# Side chains at the interface of a minibinder and TrbB

The target is TrbB, a bacterial thiol-disulfide isomerase of the type-F conjugative transfer system: MKKHTPLICILLTMLMPVHANSVTDALVKAQQNPTPLIEAATPQANTQEYGLAFIFSSTCPYCHQFAPTLQAFAKQTGLPVYAFSMDGRGLPQYPQPLTATKDILMTFYQTSSNATYPALFLVNLNNRKHVPLAIGNVPLSALNTTYQASLTYPHIKSRLQ

The starting design is a minibinder of 63 residues: MESPREEAERLYREMRDIIRAHPGGQLGMDEVSDLYAQLQAVYIEHPEVDDLADRRTQELLSL

The predicted pose of the binder on its target:
Amino acid sequence: MKKHTPLICILLTMLMPVHANSVTDALVKAQQNPTPLIEAATPQANTQEYGLAFIFSSTCPYCHQFAPTLQAFAKQTGLPVYAFSMDGRGLPQYPQPLTATKDILMTFYQTSSNATYPALFLVNLNNRKHVPLAIGNVPLSALNTTYQASLTYPHIKSRLQ
Amino acid sequence: MESPREEAERLYREMRDIIRAHPGGQLGMDEVSDLYAQLQAVYIEHPEVDDLADRRTQELLSL
């Protein structure tokens, strides 16, 4: 006499998220595929606990200018980058982005309209709290300064906890 | 002399005006980058304005 084990497979398909491109889905995927750590002499975030959310458009000239800076920053820190495109198209540095859905915009911008880009956020992958690291095409030195402040200054760090 | 709060508010207004003058969400002018670095320096050095800083940063993102 056989038990009804086939129903388990049906239940797995029912677990598909309603928000297919949400921040939650992107961040869960990141926890499963962490970027290798880069050793540094300065305070660094745990790359299994933190990630970067990058909001851009493929037609945005300043997004194109910022993308190499972001790549260098991500390489130095070892942080994974989750790139969200406003128009669904990529940049040479991020050719297969996620879509910046309304859920993504509500998370980072608290609105689904008039989003400004490029923008970069440091995200705590465990609790989804975040702080901005860049608004606009900022230089690498500014990224490094804001990132280190987010890890070391209690009033900023507490926004990630 | 400006207080840290007055400085942060001035930097916010300067960035806001530039962003609004360039519709389409294209933040990347060197002037905006310089203002953002100065604004972040105020937030880092003056925890008493962190509440305001967070609100104004969110407003800049949604212009």
């Amino acid at each position: 006499m056989k038990k009804h084990t086939p129903l388990i497979c049906i239940l797995l398909t029912m677990l598909m998220p309603v928000h297919a491109n949400s921040v939650t889905d992107a961040l869960v995927k990141a926890q499963q595929n962490p970027t290798p750590l880069i050793e540094a002499a300065t305070p660094q975030a745990n790359t299994q606990e933190y990630g970067l959310a990058f909001i851009f458009s493929s037609t945005c000239p300043y997004c194109h200018q910022f993308a190499p800076t972001l790549q260098a920053f991500a390489k130095q820190t070892g942080l994974p980058v989750y790139a969200f495109s406003m128009d669904g198209r990529g940049l040479p540095q991020y050719p297969q982005p996620l879509t910046a859905t309304k859920d993504i915009l509500m998370t980072f911008y608290q609105t689904s309209s008039n989003a400004t880009y490029p923008a970069l956020f440091l995200v705590n992958l465990n609790n989804r709290k975040h702080v901005p690291l860049a608004i606009g095409n900022v230089p690498l030195s500014a990224l490094n300064t804001t990132y280190q402040a987010s890890l070391t200054y209690p009033h900023i760090k507490s926004r990630l906890q | 002399m400006e207080s840290p709060r007055e400085e942060a508010e001035r930097l916010y207004r300067e960035m806001r005006d530039i962003i609004r003058a360039h519709p389409g969400g294209q933040l990347g002018m060197d002037e905006v980058s310089d203002l953002y670095a100065q604004l972040q320096a105020v937030y880092i050095e003056h925890p008493e304005v962190d509440d305001l800083a967070d609100r104004r940063t969110q407003e800049l993102l949604s212009l």

The site on TrbB combines a strand running from Pro132 to Ile135, neighboring aromatic residues such as Tyr109 and Phe121, a loop carrying Thr116 and Tyr117, and a helix bearing His155 and Arg159. The binder faces it with helices 2 and 3 and the loop before helix 2. All structures and effects on binding here come from a computer model's assessment of the interface, not from measurement.

1. What happens when Q58A shortens a side chain in the binder's helix 3? Predicted affinity stays about the same, and the starting design remains the running best. Gln58 rests against the target's Gln110, whereas alanine only grazes that residue and its neighbor Tyr109. The glutamine contact therefore seems to contribute little here.

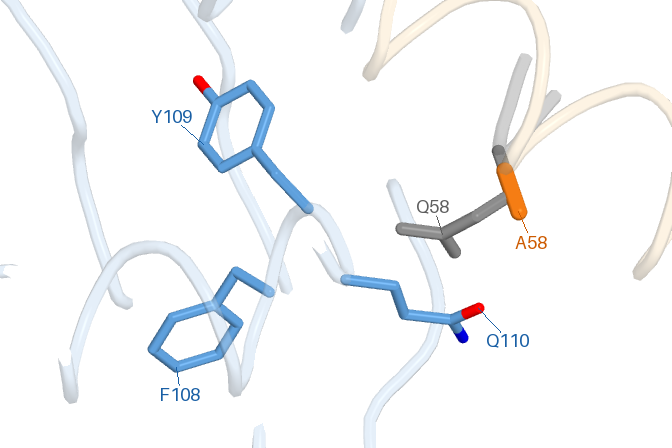
Q58A beside target Phe108, Tyr109 and Gln110, with the old side chain gray, the new one orange and the target's residues blue. Only one of the repeated predictions is pictured each time, with dashes for its possible hydrogen bonds; the discussion ignores those that don't recur across predictions.

2. How does L61E+L63Y, near the binder's C-terminus, compare? This candidate ranks lower. Leu61 nestles among target Tyr109, Phe121 and Ile135 while its backbone hydrogen-bonds to target Thr116, and Leu63 hardly reaches TrbB. Neither replacement can be placed reliably. Putting a carboxylate in that hydrophobic pocket is the likely cost, though the pair does not isolate it.

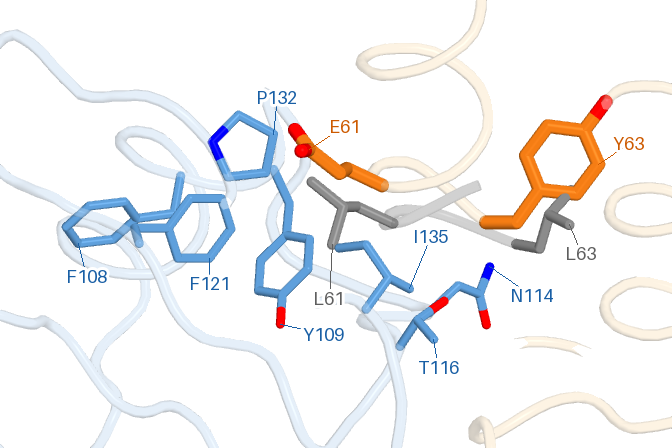
L61E+L63Y with target Tyr109, Asn114, Thr116, Phe121 and Ile135.

3. Does removing a charge from helix 3 with D50Q matter? The ranking is essentially unchanged, so the aspartate stays. Asp50 lies against target His155 and forms a salt bridge with target Arg159. Glutamine keeps the first contact and loses the second, which suggests that this particular ion pair is dispensable.

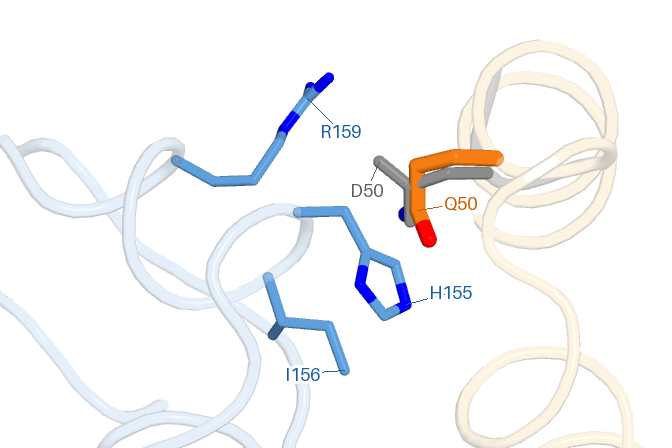
D50Q near target His155, Ile156 and Arg159.

4. What about adding a charge late in helix 3, with L60R? The substitution is predicted to diminish binding. The binder's Leu60 hydrogen-bonds to target Thr116 through its backbone, something arginine could also do in principle. With no dependable pose for the arginine, the contacts leave this loss unexplained.

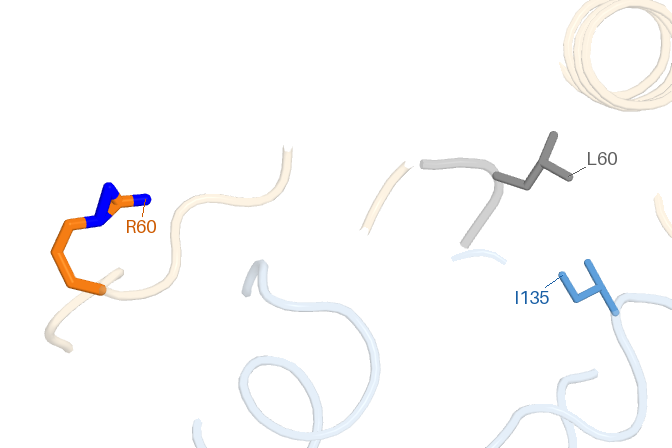
L60R laid onto the earlier design's pose, beside target Ile135.

5. Suppose L60A+L61G trims two adjacent leucines: what follows? The result is a poorer predicted binder, of uncertain geometry. Both leucines bond to target Thr116 through the backbone, and Leu61 also fills the hydrophobic pocket. Glycine offers nothing to fill it with and may loosen the helix end, although the alanine could share the blame.

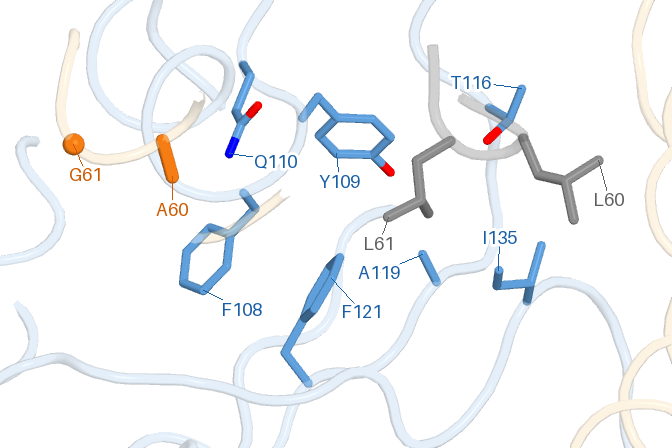
L60A+L61G overlaid on the earlier pose, with target Tyr109, Thr116, Phe121 and Ile135.

6. Where does Q58F+L61K, bringing a ring and a positive charge to helix 3, land? It ranks lower than the running best. Gln58 originally meets target Gln110 and Leu61 occupies the pocket, but the model cannot settle where their replacements go. Lysine has a long hydrocarbon stem, yet burying its charged tip would plausibly be costly. The phenylalanine's share is unknown.

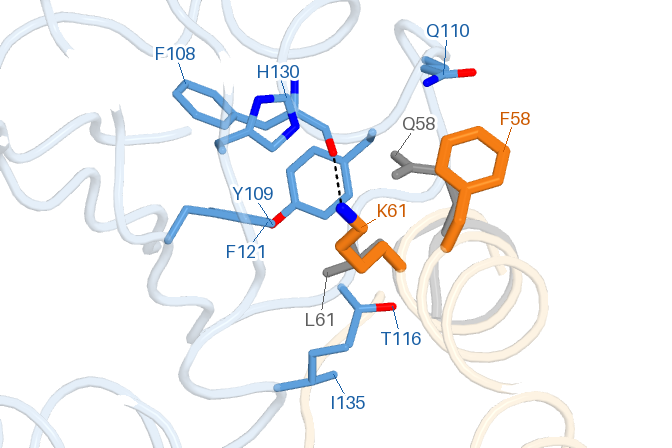
Q58F+L61K among target Tyr109, Gln110, Phe121 and Ile135.

7. What does one extra methylene in helix 3 do in D54E? Predicted affinity is higher, and this candidate becomes the running best. Asp54 forms a salt bridge with target Arg159, whereas Glu54 is modelled lying against that arginine. The longer side chain may fit its partner better while keeping a complementary charge nearby.

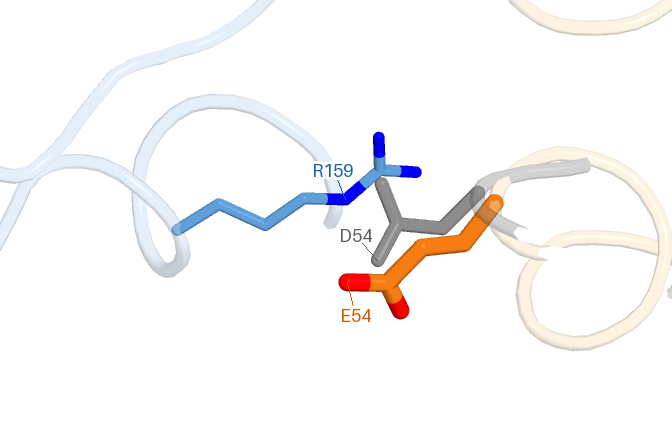
D54E next to target Arg159.

8. With Glu54 carried forward, how does S62Y at the end of helix 3 fare? It ranks lower. The small serine only brushes target Tyr109, Thr111 and Asn114, and the tyrosine has no well-defined placement. A bulky ring may crowd this edge of the site, but the contacts do not establish that.

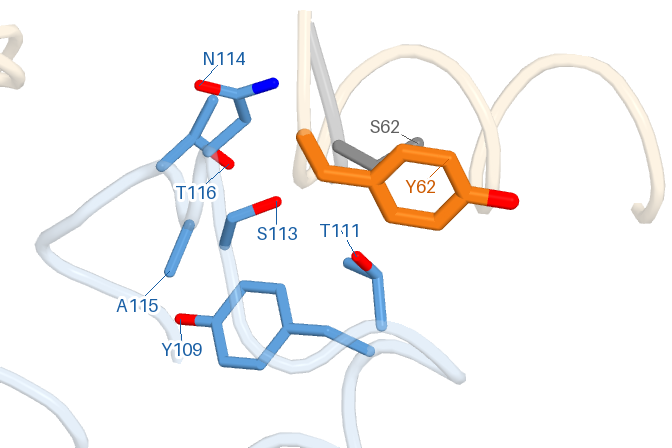
S62Y superposed on the earlier pose, near target Tyr109, Thr111 and Asn114.

9. Turning to helix 2, what should we expect of S33I+Y36L? Predicted affinity is far lower. Ser33 hydrogen-bonds to the backbone of target Asn137 and touches target Val138, while Tyr36 covers target Ala134 and Ile135. The new arrangement is uncertain. Branched isoleucine may be too large for its spot, and leucine may cover the strand less well than a flat ring does.

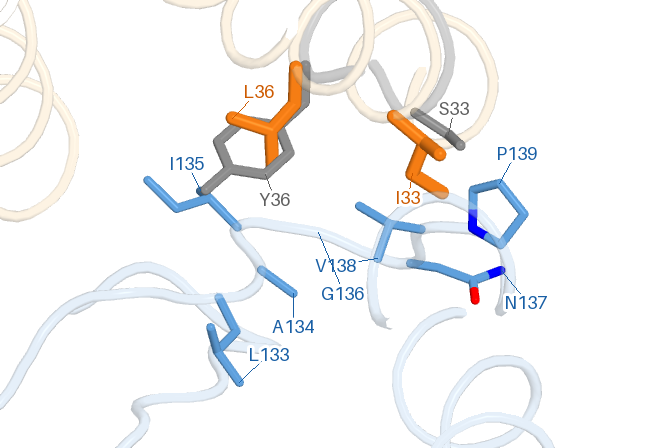
S33I+Y36L laid onto the earlier pose, along target Leu133 to Pro139.

10. What if G25K gives a loop glycine a long side chain? Predicted binding holds level, and the running best is unchanged. The backbone hydrogen bond to target Tyr117 survives. Lysine adds contact with target Thr116, and elsewhere the binder's Ile44 reaches target Ile156 while its Met29 leaves target Tyr62. These small shifts may simply offset one another.

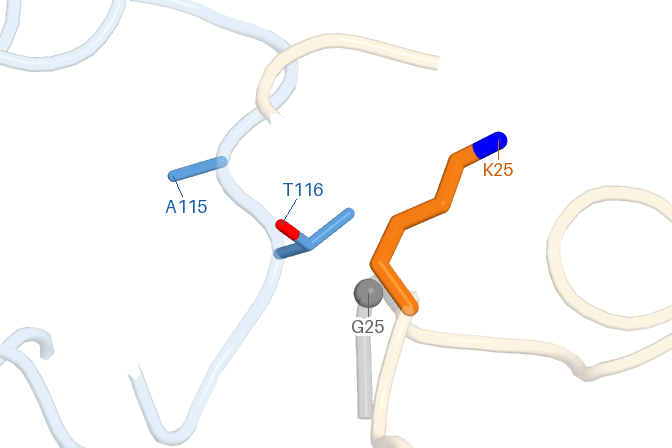
G25K beside target Ala115 and Thr116.

11. How does helix 3 respond to D50K+L61Y? This is a much poorer predicted binder, with no trustworthy pose. In the running best, Asp50 touches target His155 and Leu61 sits in its pocket. Tyrosine may be too large or too polar for that space, and lysine could repel the nearby target Arg159. Either or both could account for the drop.

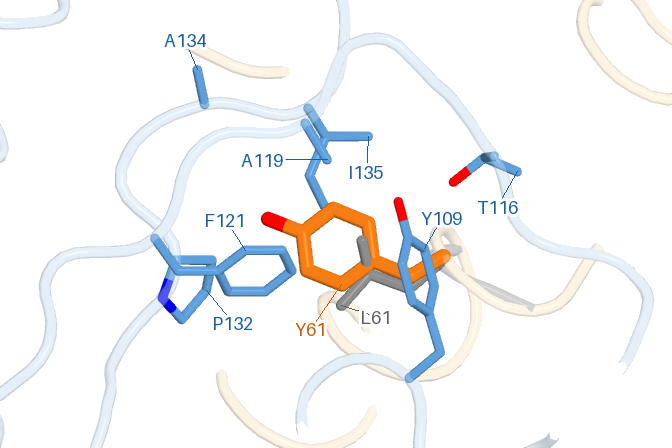
L61Y overlaid on the earlier pose, among target Tyr109, Thr116, Phe121 and Ile135.

12. And M29L+S33D, one turn apart in helix 2? The candidate ranks about level and is not carried forward. Leucine keeps methionine's contact with target Tyr62 but loses the one with target Asn137. Aspartate gives up serine's hydrogen bond and only skims target Asn137 to Pro139, so that bond appears not to be essential.

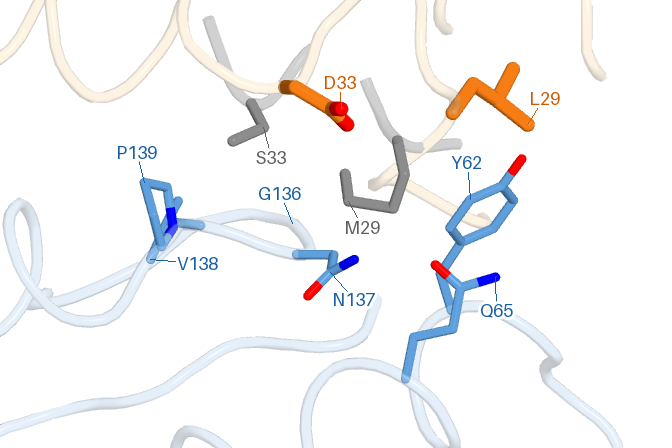
M29L+S33D with target Tyr62, Asn137, Val138 and Pro139.

13. What comes of Y43M+L60Y, which takes a ring from helix 2 and adds one to helix 3? Predicted affinity is lower. Tyr43 and Leu60 make backbone hydrogen bonds to target His155 and Thr116, respectively. Such bonds need no particular side chain, and the new residues are not reliably positioned, so the cause remains open.

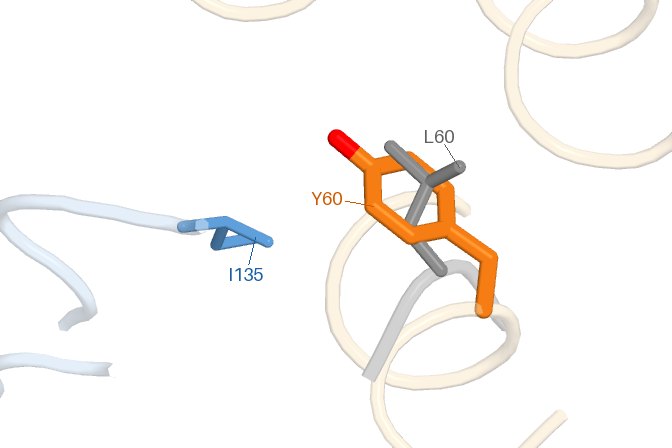
L60Y beside target Ile135.

14. Where would you place G25I+L61Q, which alters both the loop and helix 3? It ranks far lower, and its bound arrangement is unclear. Beforehand, Gly25 bonds to the backbone of target Tyr117 and Leu61 fills the pocket. Since position 25 tolerates lysine, suspicion falls on polar glutamine in a nonpolar site, though branched isoleucine could strain the loop in a way lysine does not.

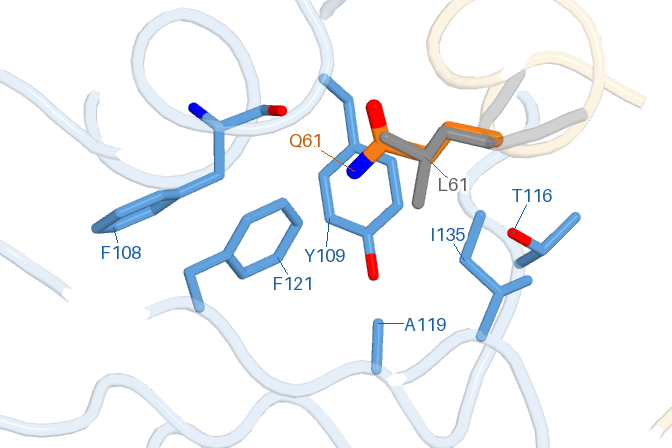
L61Q superposed on the earlier pose, with target Tyr109, Thr116, Phe121 and Ile135.

15. What is the effect of G24D+Q58F, in the same two regions? The pair is predicted to diminish binding. Gly24 bonds through its backbone to target Tyr117, and Gln58 now bonds to the backbone of target Tyr109 as well as touching Gln110 beside it. Neither replacement is placed with confidence. Phe58 features in a second lower-ranked candidate, but again has a partner that could be responsible.

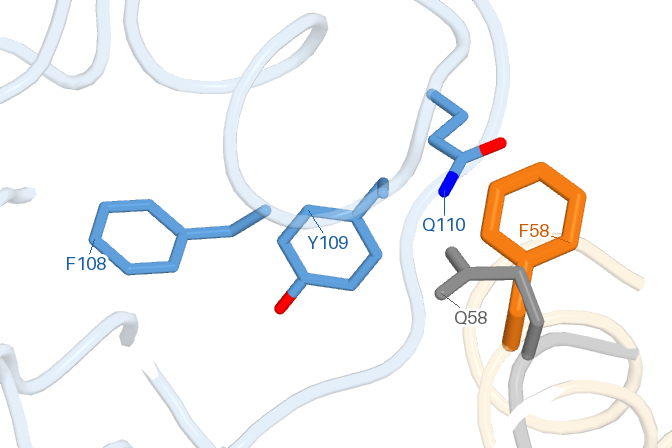
Q58F near target Phe108, Tyr109 and Gln110.

16. How do the two larger side chains of G24M+T57Y compare? They make a poorer predicted binder. Gly24 has its backbone bond to target Tyr117, and Thr57 in helix 3 sits against target Pro132. The loop may need glycine's flexibility, or the tyrosine may lack room, but without a settled pose both ideas are conjecture.

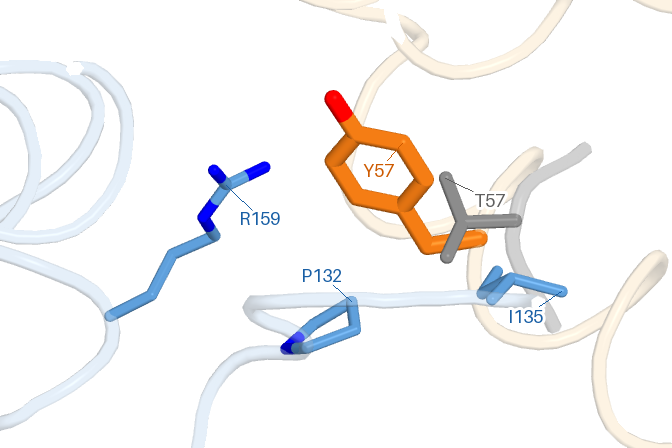
T57Y with target Pro132, Ile135 and Arg159.

17. What happens when S33G+D34E shortens one residue of helix 2 and lengthens the next? Predicted affinity is far higher, giving a new running best. Glycine gives up serine's bond to target Asn137 and lies lightly along target Ile135 to Pro139. Glu34 reaches target Pro139, where aspartate has no steady partner. Elsewhere, binder Met15 meets target Ile135, binder Ile19 meets target Thr116, and binder Gln26 bonds to the backbone of target Thr59. Losing the serine side chain may let the binder settle differently, but neither substitution can be credited alone.

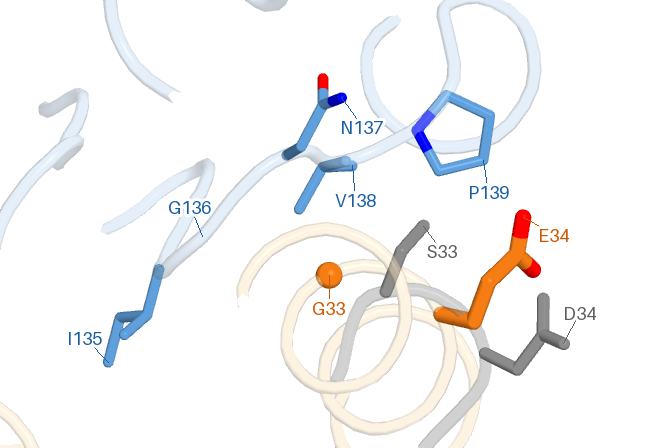
S33G+D34E along target Ile135 to Pro139.

18. On that background, what does L27K+D50S do to the loop and helix 3? It is predicted to boost binding and becomes the running best. Position 27 by now only grazes target Tyr62, as leucine or lysine. Serine drops aspartate's salt bridge to target Arg159 and scarcely touches target His155. The gain may be indirect: binder Gly25 bonds to the backbone of target Tyr62, and binder Gln26 and Gln40 meet target Pro61 and Thr146, respectively. Against this, binder Met15 and Ile44 lose touch with target Ile135 and Ile156.

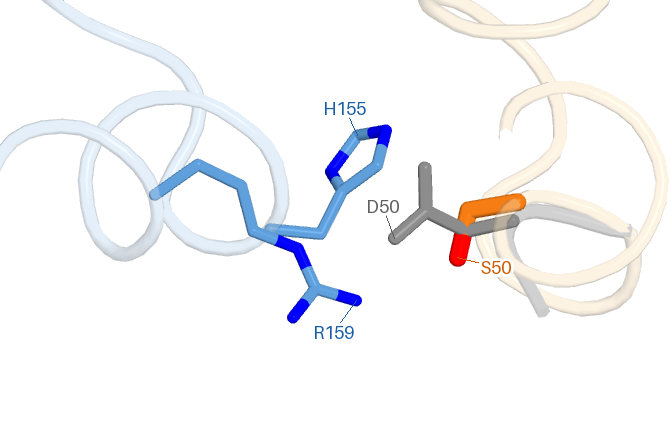
D50S beside target His155 and Arg159.

19. What of I44L+Q58A, with one substitution in each of helices 2 and 3? It ranks lower and is set aside. Leucine keeps isoleucine's contacts with target Ala149 and Tyr153 and adds target Ile156, while alanine loses target Gln110. Binder Tyr36 trades target Val138 for Pro132, and binder Gln40 and Ser62 gain contacts, but binder Glu34 and Leu60 part from target Pro139 and Ile135. Q58A alone is neutral in the starting design, which points toward I44L, although the background has since changed.

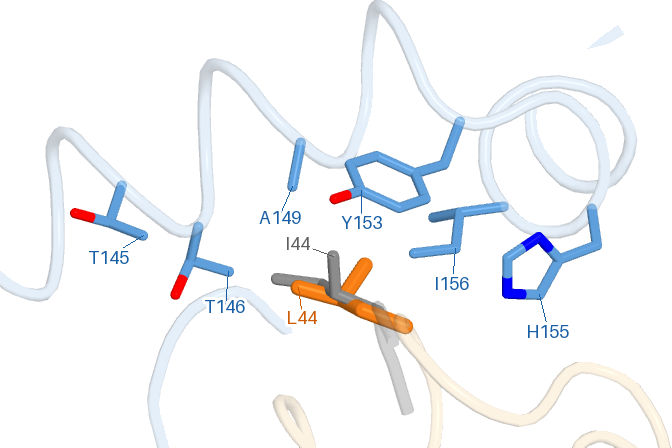
I44L among target Ala149, Tyr153 and Ile156.

The overall best is candidate 18, which carries L27K+S33G+D34E+D50S+D54E, has a confidently modelled interface and ranks far higher than the start: MESPREEAERLYREMRDIIRAHPGGQKGMDEVGELYAQLQAVYIEHPEVSDLAERRTQELLSL

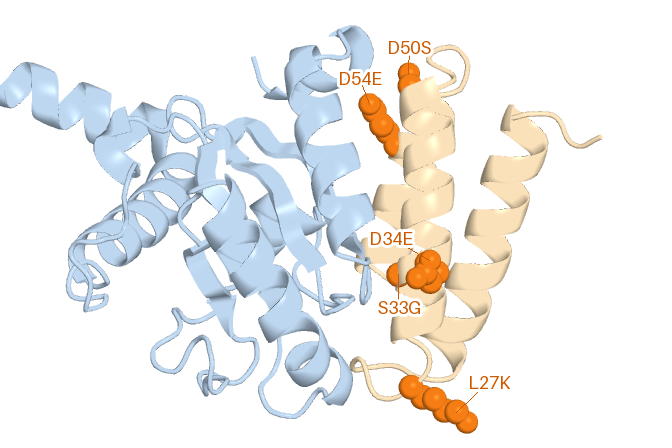
The whole final complex, with the target pale blue, the binder pale orange and the side chains that differ from the start as orange spheres.

So what does TrbB want from a binder? The predictions favor leucine at binder position 61, seated among target Tyr109, Phe121 and Ile135, with Leu60 beside it and both backbones bonded to target Thr116. Every candidate that replaces either leucine ranks lower, although only L60R is tested alone. Along helix 2, the favored design lays Met29 against target Tyr62, the ring of Tyr36 across the target strand, Tyr43 against target His155, and Ile44 against target Ala149 and Tyr153.

The predictions also favor glycine at binder position 33 paired with glutamate at 34, and lysine at 27 paired with serine at 50. Target Arg159 is served by the binder's acidic Glu54 and Asp51, both salt-bridged to it in the final model, so position 50 appears not to need a charge. The things to avoid are charged, polar or much differently sized residues at 61, arginine at 60, tyrosine at 62, and isoleucine at 33 combined with loss of the ring at 36.